Nanobody variants against a MafI family immunity protein

The target is a MafI family immunity protein, or possibly one domain of it. The site facing the nanobody (VHH) consists mostly of loops, with a few helical residues.

Target sequence: MINQRIYDFGRKFSGRLENSVIDGALNYIDYGESALAFEILCDHLLEHDVVLDSKEYDEIMELISHLGLDPERPPFIHLADLRI

Starting nanobody: EVQLVESGGGLVKPGGSLRLSCAASGFTLSSSNNMWFRQAPGKEREFVSAINKSGGTAYADSVKGRFTISRDNAKNSLYLQMNSLRAEDTAVYYCVTGNREGGPFIFYWGQGTLVTVSS

A model of the two together, with the target as the first chain:
């Protein structure tokens, strides 16, 4: 399900982001705010210059599509800068 | 000019160990995140490990518990200790860092060092 994909994706960044930062974003899923949770998670990736491999970037793009978000808007438009 | 120079690759039997080094010049490693990526033949480059500015570390699931990243700030060098090596660890390993300096994020790569794990 989409919520489990967002949880799993966020957990992948443990160590690259502080767990409290990841938890803060993912907690929004519990309140029915899955799109907000994902946006906040991506904003943290950008803020902390977390470098993304191709699989990670592709998962971001798939989640953007499934959540009905706009890849041309911040933070998403800037994430291409972090893809190796 | 920024240079990242990897060393320590080689041929090793499964279960063996290698220690990779990355010497940086023209760039202070501790001012940014530093990473190891690898690329096996015919595959895309994949994340292996990272160490952030504060010394926090991260590992890909496939290497967790076997590999250890470290940084020596006095020597401006990044290390990857690889234990319990497996055939699937065969790849060219790259030292990677980067920064923004007020603009787009810019990557700096080393030349890579080949690790071959074979019977």
């Amino acid at each position: 399900m989409i919520n489990q994909r967002i949880y799993d994706f966020g957990r992948k960044f443990s160590g690259r982001l502080e767990n409290s930062v990841i938890d803060g974003a993912l907690n929004y899923i519990d309140y029915g705010e899955s799109a907000l949770a994902f946006e906040i998670l991506c904003d943290h990736l950008l803020e902390h210059d977390v470098v993304l491999d191709s699989k990670e970037y592709d998962e971001i793009m798939e989640l953007i599509s499934h959540l009905g978000l706009d890849p041309e808007r911040p933070p998403f438009i800037h994430l291409a800068d972090l893809r190796i | 000019e920024v240079q990242l120079v990897e060393s320590g690759g080689g041929l090793v039997k499964p279960g063996g160990s290698l220690r990779l080094s990355c010497a940086a010049s023209g760039f202070t490693l501790s001012s940014s995140n530093n990473m190891w990526f690898r690329q096996a033949p015919g595959k895309e480059r994949e994340f292996v490990s990272a160490i952030n500015k504060s010394g926090g570390t991260a590992y890909a699931d496939s290497v967790k518990g076997r590999f250890t990243i470290s940084r020596d700030n006095a020597k401006n060098s990044l290390y990857l200790q690889m234990n319990s090596l497996r055939a699937e660890d065969t790849a060219v390993y790259y030292c990677v860092t980067g920064n923004r300096e007020g603009g787009p994020f810019i990557f700096y790569w080393g030349q890579g060092t080949l690790v071959t794990v074979s019977s």

Numbering runs sequentially along each chain, not by an antibody scheme. At the start, the binder's CDR2 lies against target Gly15 and Arg16, while CDR1, CDR3 and nearby framework residues cover the surface around target Asp49, Val51 and Leu82 to Ile84. All structures and binding effects here are computed, not measured. Each trial modifies the incumbent, the best design so far, and is compared with it.

Trial 1 makes the substitution Gly56Leu in CDR2, and predicted affinity increases greatly. Glycine only grazes target Gly15, whereas leucine rests against both Gly15 and Glu18. The added side chain probably covers loop surface that glycine leaves exposed. This variant becomes the incumbent.

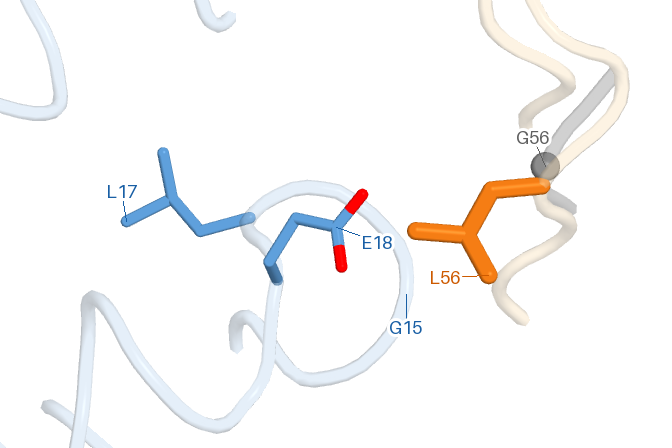
Gly56Leu beside target Gly15, Leu17 and Glu18, with the old side chain in gray, the new one in orange and target residues in blue. Throughout, dashed lines are the polar contacts of just the one model drawn; some don't hold up in repeat predictions, and the text doesn't count them.

Trial 2, Phe105Leu in CDR3, is expected to reduce affinity sharply. The phenylalanine lies against target Asp49, Val51 and Leu82, and the leucine variant cannot be placed reliably on the target. Leucine is also hydrophobic, so the breadth of the ring may be what spans these two target segments. Phe105 stays.

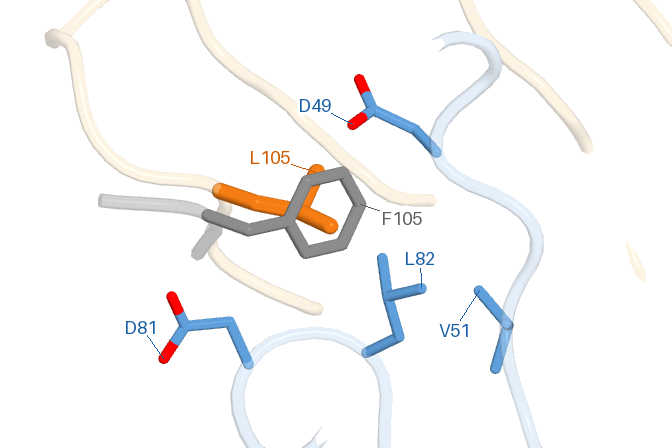
Phe105Leu with target Asp49, Val51, Asp81 and Leu82.

Trial 3 combines Leu56Tyr and Thr57Asn in CDR2, with a strongly negative predicted effect. Tyrosine only brushes target Gly15, giving up leucine's packing there and at Glu18. Position 57 remains marginal, with asparagine skimming target Ser14 and Gly15, and binder Val96 loses contact with target Ile84. A poor fit of the bulky ring is plausible, but the two substitutions are not separated. Neither is kept.

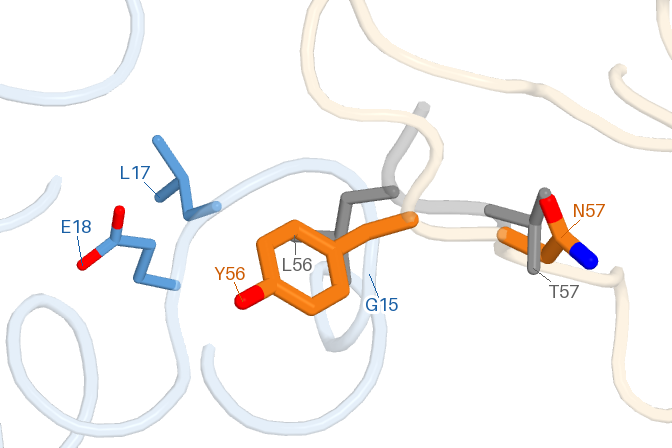
Leu56Tyr and Thr57Asn near target Gly15, Leu17 and Glu18.

Trial 4 tests Met35Phe in CDR1, and predicted affinity decreases greatly. Methionine sits against target Val51, while the variant yields no dependable model of the complex. A flexible, unbranched side chain may fit this space better than a rigid ring. The incumbent stands.

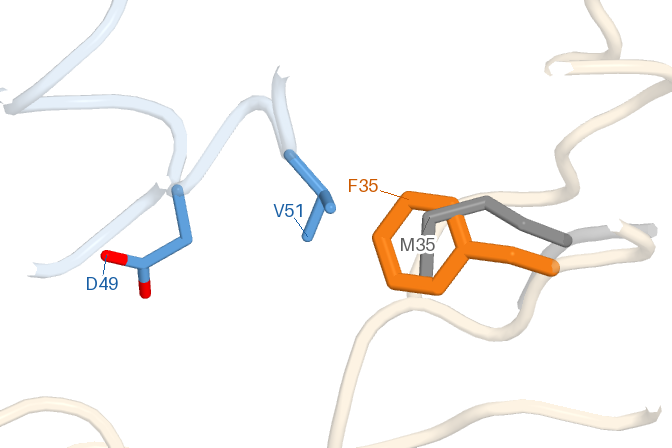
Met35Phe alongside target Asp49 and Val51.

Trial 5, Asn99Val in CDR3, is expected to enhance affinity. Neither residue touches the target consistently, but contacts shift elsewhere. Binder Lys53 gains a salt bridge to target Asp49, and binder Asn33 and Leu56 reach target Val51 and Leu17, respectively. Asn33 loses its hydrogen bond to the backbone of target His48, and binder Phe37 leaves target Val51 and Asp53. The branched valine may act indirectly by shaping CDR3, and it is carried forward.

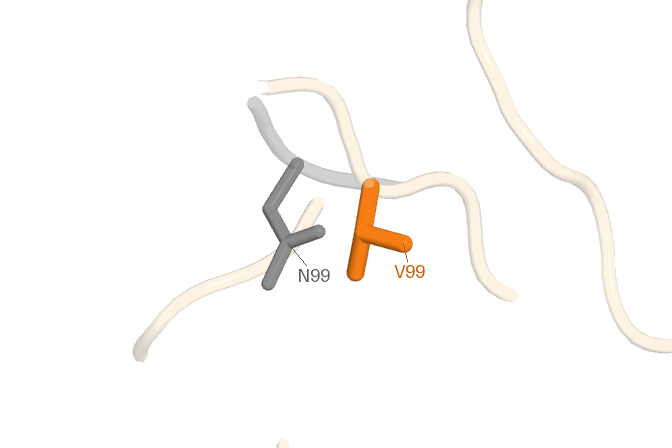
Asn99Val, with no target residue near enough to be drawn.

Trial 6 introduces Ala58Asn in CDR2, and the predicted effect is negative. Asparagine keeps alanine's contact with target Arg16 and adds both packing and a hydrogen bond to the backbone at target Gly15. Among other gains and losses, binder Leu56 leaves target Glu18, and binder Arg100 loses its hydrogen bond to the backbone of target Leu46. The new bond may not repay those shifts or the cost of stripping water from an amide. Ala58 stays.

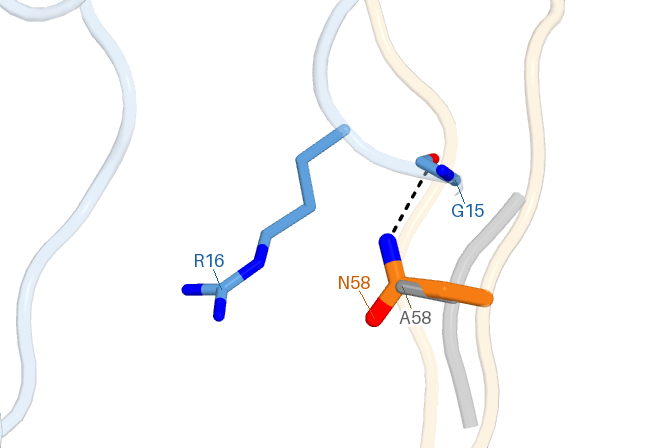
Ala58Asn next to target Gly15 and Arg16.

Trial 7 makes Gly103Ala in CDR3, and predicted affinity decreases steeply. Glycine's faint contact with target Asp81 disappears. Although some contacts form elsewhere, binder Arg100 loses its hold on target Leu46 and Leu82, and binder Asn33 leaves target Val51. Such a cost for one methyl group suggests that the loop needs glycine's small size or backbone freedom. Alanine is not kept.

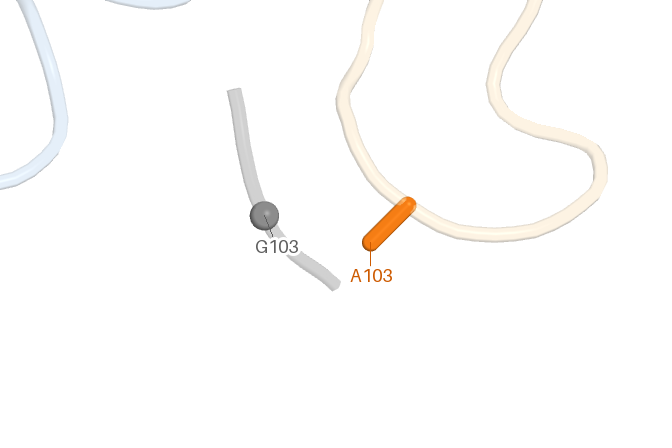
Gly103Ala, with the old binder laid onto the new pose and no target residue close enough to draw.

Trial 8 tries Gly103Thr, and the predicted effect is strongly negative. Threonine makes no lasting target contact, and binder Arg100 again loses its bond to target Leu46, this time along with its packing against target Asp49. As with alanine, a side chain here seems to disturb the rest of CDR3. Gly103 remains.

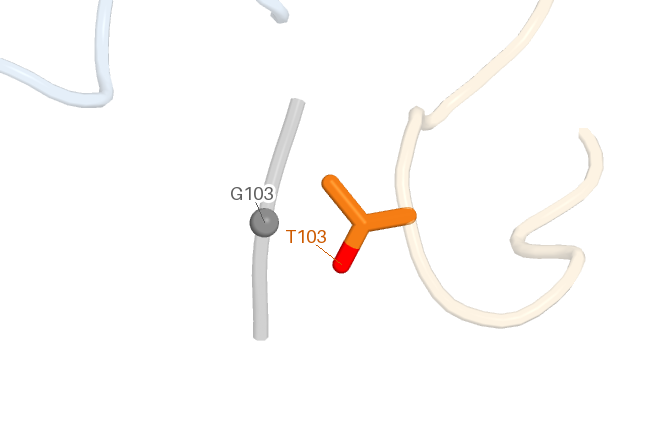
Gly103Thr, with the old binder superimposed on the new pose and no target residue within drawing range.

Trial 9, Gly98Ala in CDR3, leaves predicted affinity essentially unchanged. Glycine has no stable target contact, and alanine just reaches target Val51, while binder Asn33 and Met35 lose their packing against that same residue. The methyl group appears to be tolerated without net benefit, so the incumbent stands.

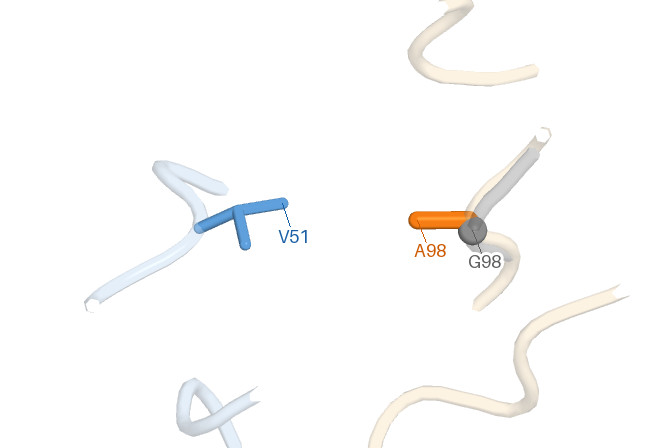
Gly98Ala near target Val51.

Trial 10 pairs Leu56Gly in CDR2 with Phe107Tyr in CDR3 and is expected to reduce affinity greatly. In the incumbent, Leu56 covers target Gly15, Leu17 and Glu18, and Phe107 meets target Val51, Arg83 and Ile84. The variant's position on the target is uncertain. Undoing the substitution from trial 1 could account for the loss, so the effect of the tyrosine hydroxyl is unresolved. Both are dropped.

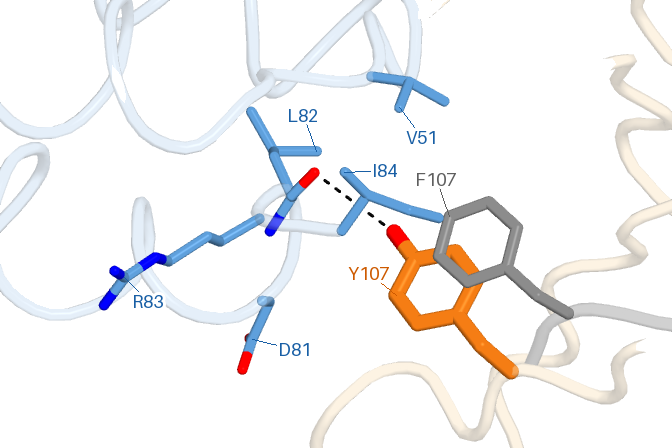
Phe107Tyr with target Val51, Asp81, Leu82, Arg83 and Ile84.

Trial 11 makes Arg100Asn in CDR3, and predicted affinity decreases sharply. Arginine forms a salt bridge with target Asp49, lies along Asp49 and Leu82, and donates a hydrogen bond to the backbone of Leu46. No trustworthy arrangement emerges for the variant. Short, neutral asparagine presumably lacks both the reach and the charge for this role, and Arg100 is retained.

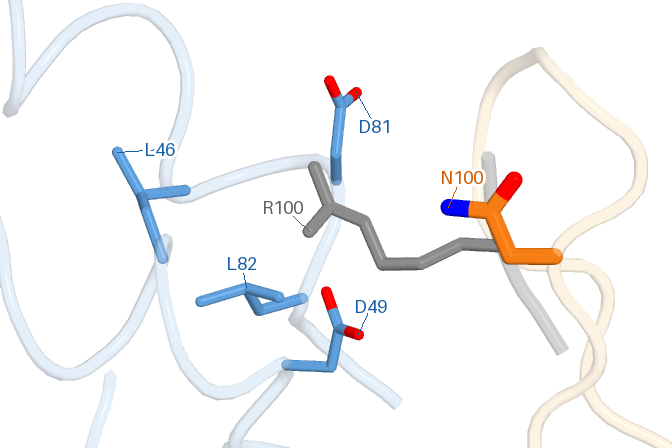
Arg100Asn with target Leu46, Asp49, Asp81 and Leu82.

Trial 12, Gly103Leu in CDR3, has a large negative predicted effect. Glycine only skims target Asp81, and the variant is modelled too uncertainly for its contacts to be read. Small, polar and large hydrophobic replacements all fare poorly here, which points to a requirement of loop geometry. The incumbent is unchanged.

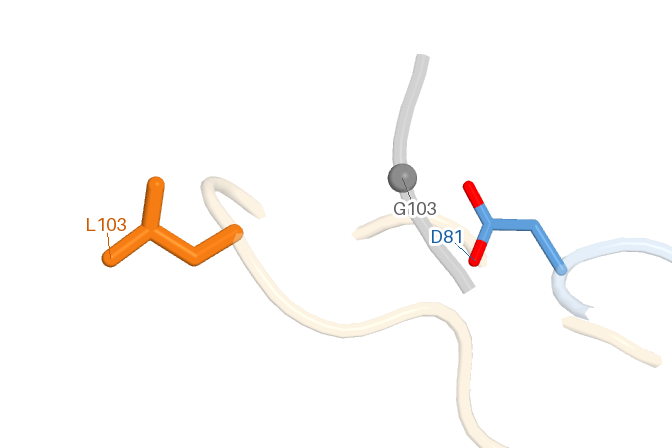
Gly103Leu near target Asp81, with the variant laid onto the earlier design's pose.

Trial 13 combines Asn33Gln in CDR1 with Ala58Ser in CDR2, and predicted affinity increases. The longer glutamine preserves both the hydrogen bond to the backbone of target Asp49 and the contact with Val51. Serine rests against target Gly15, where alanine meets Arg16. These similar contacts do not explain the gain, and neither substitution can be credited alone. Both enter the incumbent.

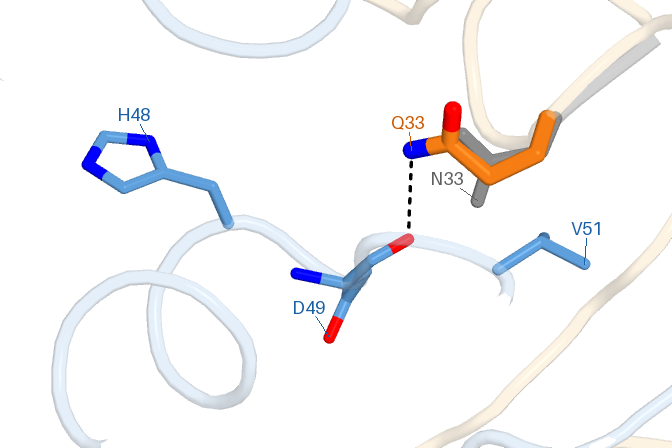
Asn33Gln beside target His48, Asp49 and Val51.

Trial 14 brings Gln33Val in CDR1 and Thr57Ile in CDR2, and the predicted effect is positive. Valine stays against target Val51 but cannot make glutamine's hydrogen bond to Asp49. Isoleucine, like threonine, only grazes target Gly15. A compact nonpolar partner may suit Val51, though the gain could also come from position 57. The pair is carried forward.

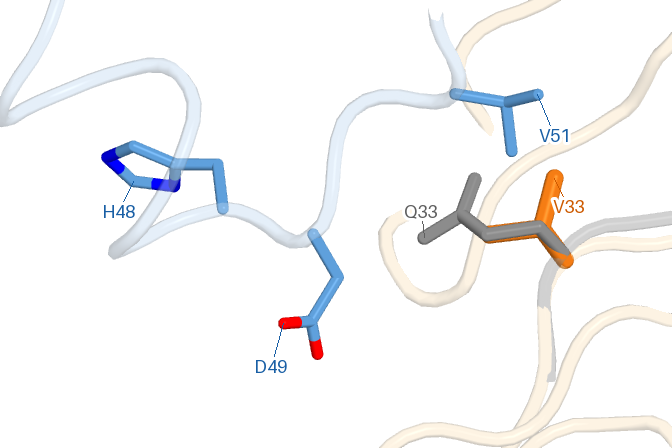
Gln33Val beside target His48, Asp49 and Val51.

Trial 15 joins Met35Phe in CDR1 with Leu56Gly in CDR2 and is expected to reduce affinity substantially. Phenylalanine keeps methionine's contact with target Val51 but loses Ile84. Glycine trades leucine's coverage of target Gly15 through Glu18 for a faint touch on Gly15. Binder Arg100 and Phe105 also lose packing against target Asp49 and Val50, respectively. Trials 1 and 4 suggest that both substitutions contribute, and neither is kept.

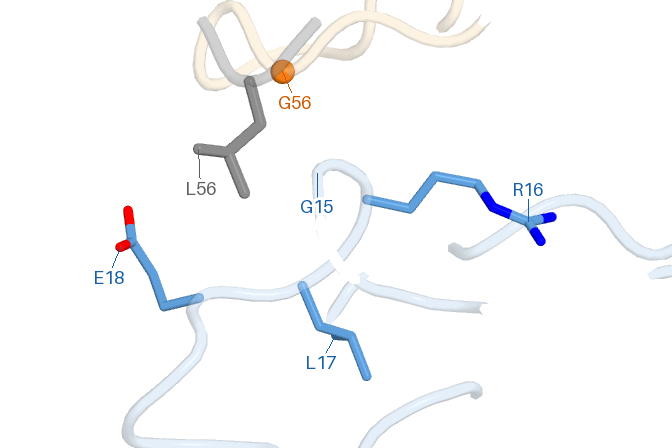
Leu56Gly with target Gly15, Arg16, Leu17 and Glu18.

Trial 16 makes Pro104Lys and Phe105Met in CDR3, and predicted affinity decreases greatly. Lysine loses proline's contact with target Asp81. Phenylalanine touches target Asp49, Val50, Val51 and Leu82 and shares a backbone-to-backbone hydrogen bond with Asp81, whereas methionine retains only Asp49. Binder Trp109 gains target Ile84, but binder Asn52 and Arg100 lose their links to target Arg16 and Leu82, respectively. Removing the ring is probably costly, as in trial 2, and removing proline may also loosen the loop. The incumbent stands.

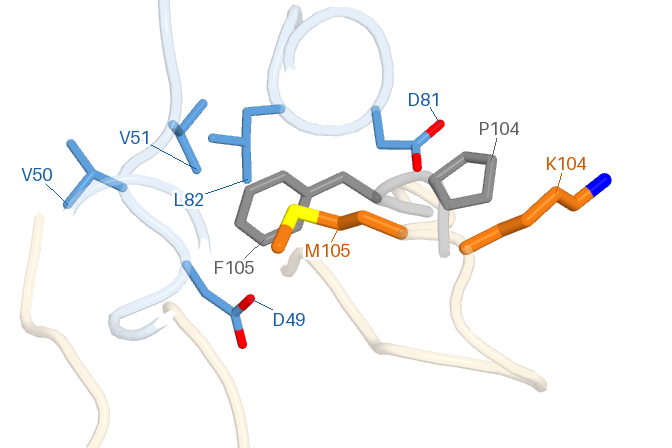
Pro104Lys and Phe105Met with target Asp49, Val50, Val51, Asp81 and Leu82.

The best design overall is the one from trial 14, which differs from the start by Asn33Val, Gly56Leu, Thr57Ile, Ala58Ser and Asn99Val. Its predicted affinity is far higher than that of the start, and its interface is modelled with confidence.

Final nanobody: EVQLVESGGGLVKPGGSLRLSCAASGFTLSSSVNMWFRQAPGKEREFVSAINKSGLISYADSVKGRFTISRDNAKNSLYLQMNSLRAEDTAVYYCVTGVREGGPFIFYWGQGTLVTVSS

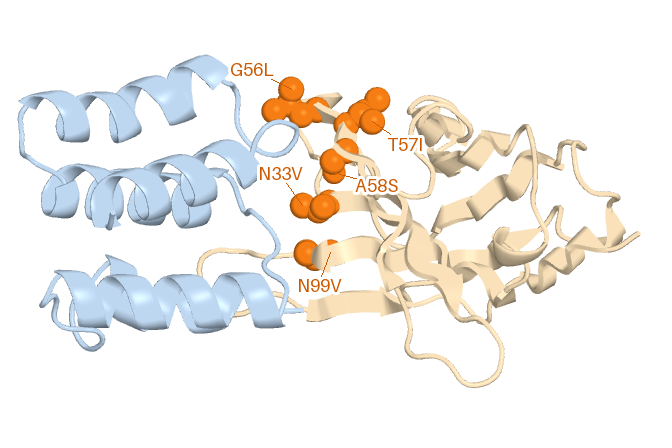
The whole final complex, with the target in pale blue, the binder in pale orange and side chains that differ from the start as orange spheres.

Against this target, the predictions favor close nonpolar packing around target Val51 and positive charge beside target Asp49. Binder Val33, Met35, Phe105 and Phe107 supply the packing, with direct support for flexible methionine at 35 and an aromatic ring at 105. Binder Arg100 and Lys53 supply the salt bridges. Leucine at binder position 56 covers the target loop from Gly15 to Glu18, while Val99 and Gly103 are favored in CDR3, probably for loop shape. Binder Val33, Ile57 and Ser58 are supported only as parts of paired substitutions. The predictions argue against adding a side chain at 103, shrinking 56 to glycine, placing phenylalanine at 35 or asparagine at 58, and giving up the long charged side chain at 100 or the ring at 105.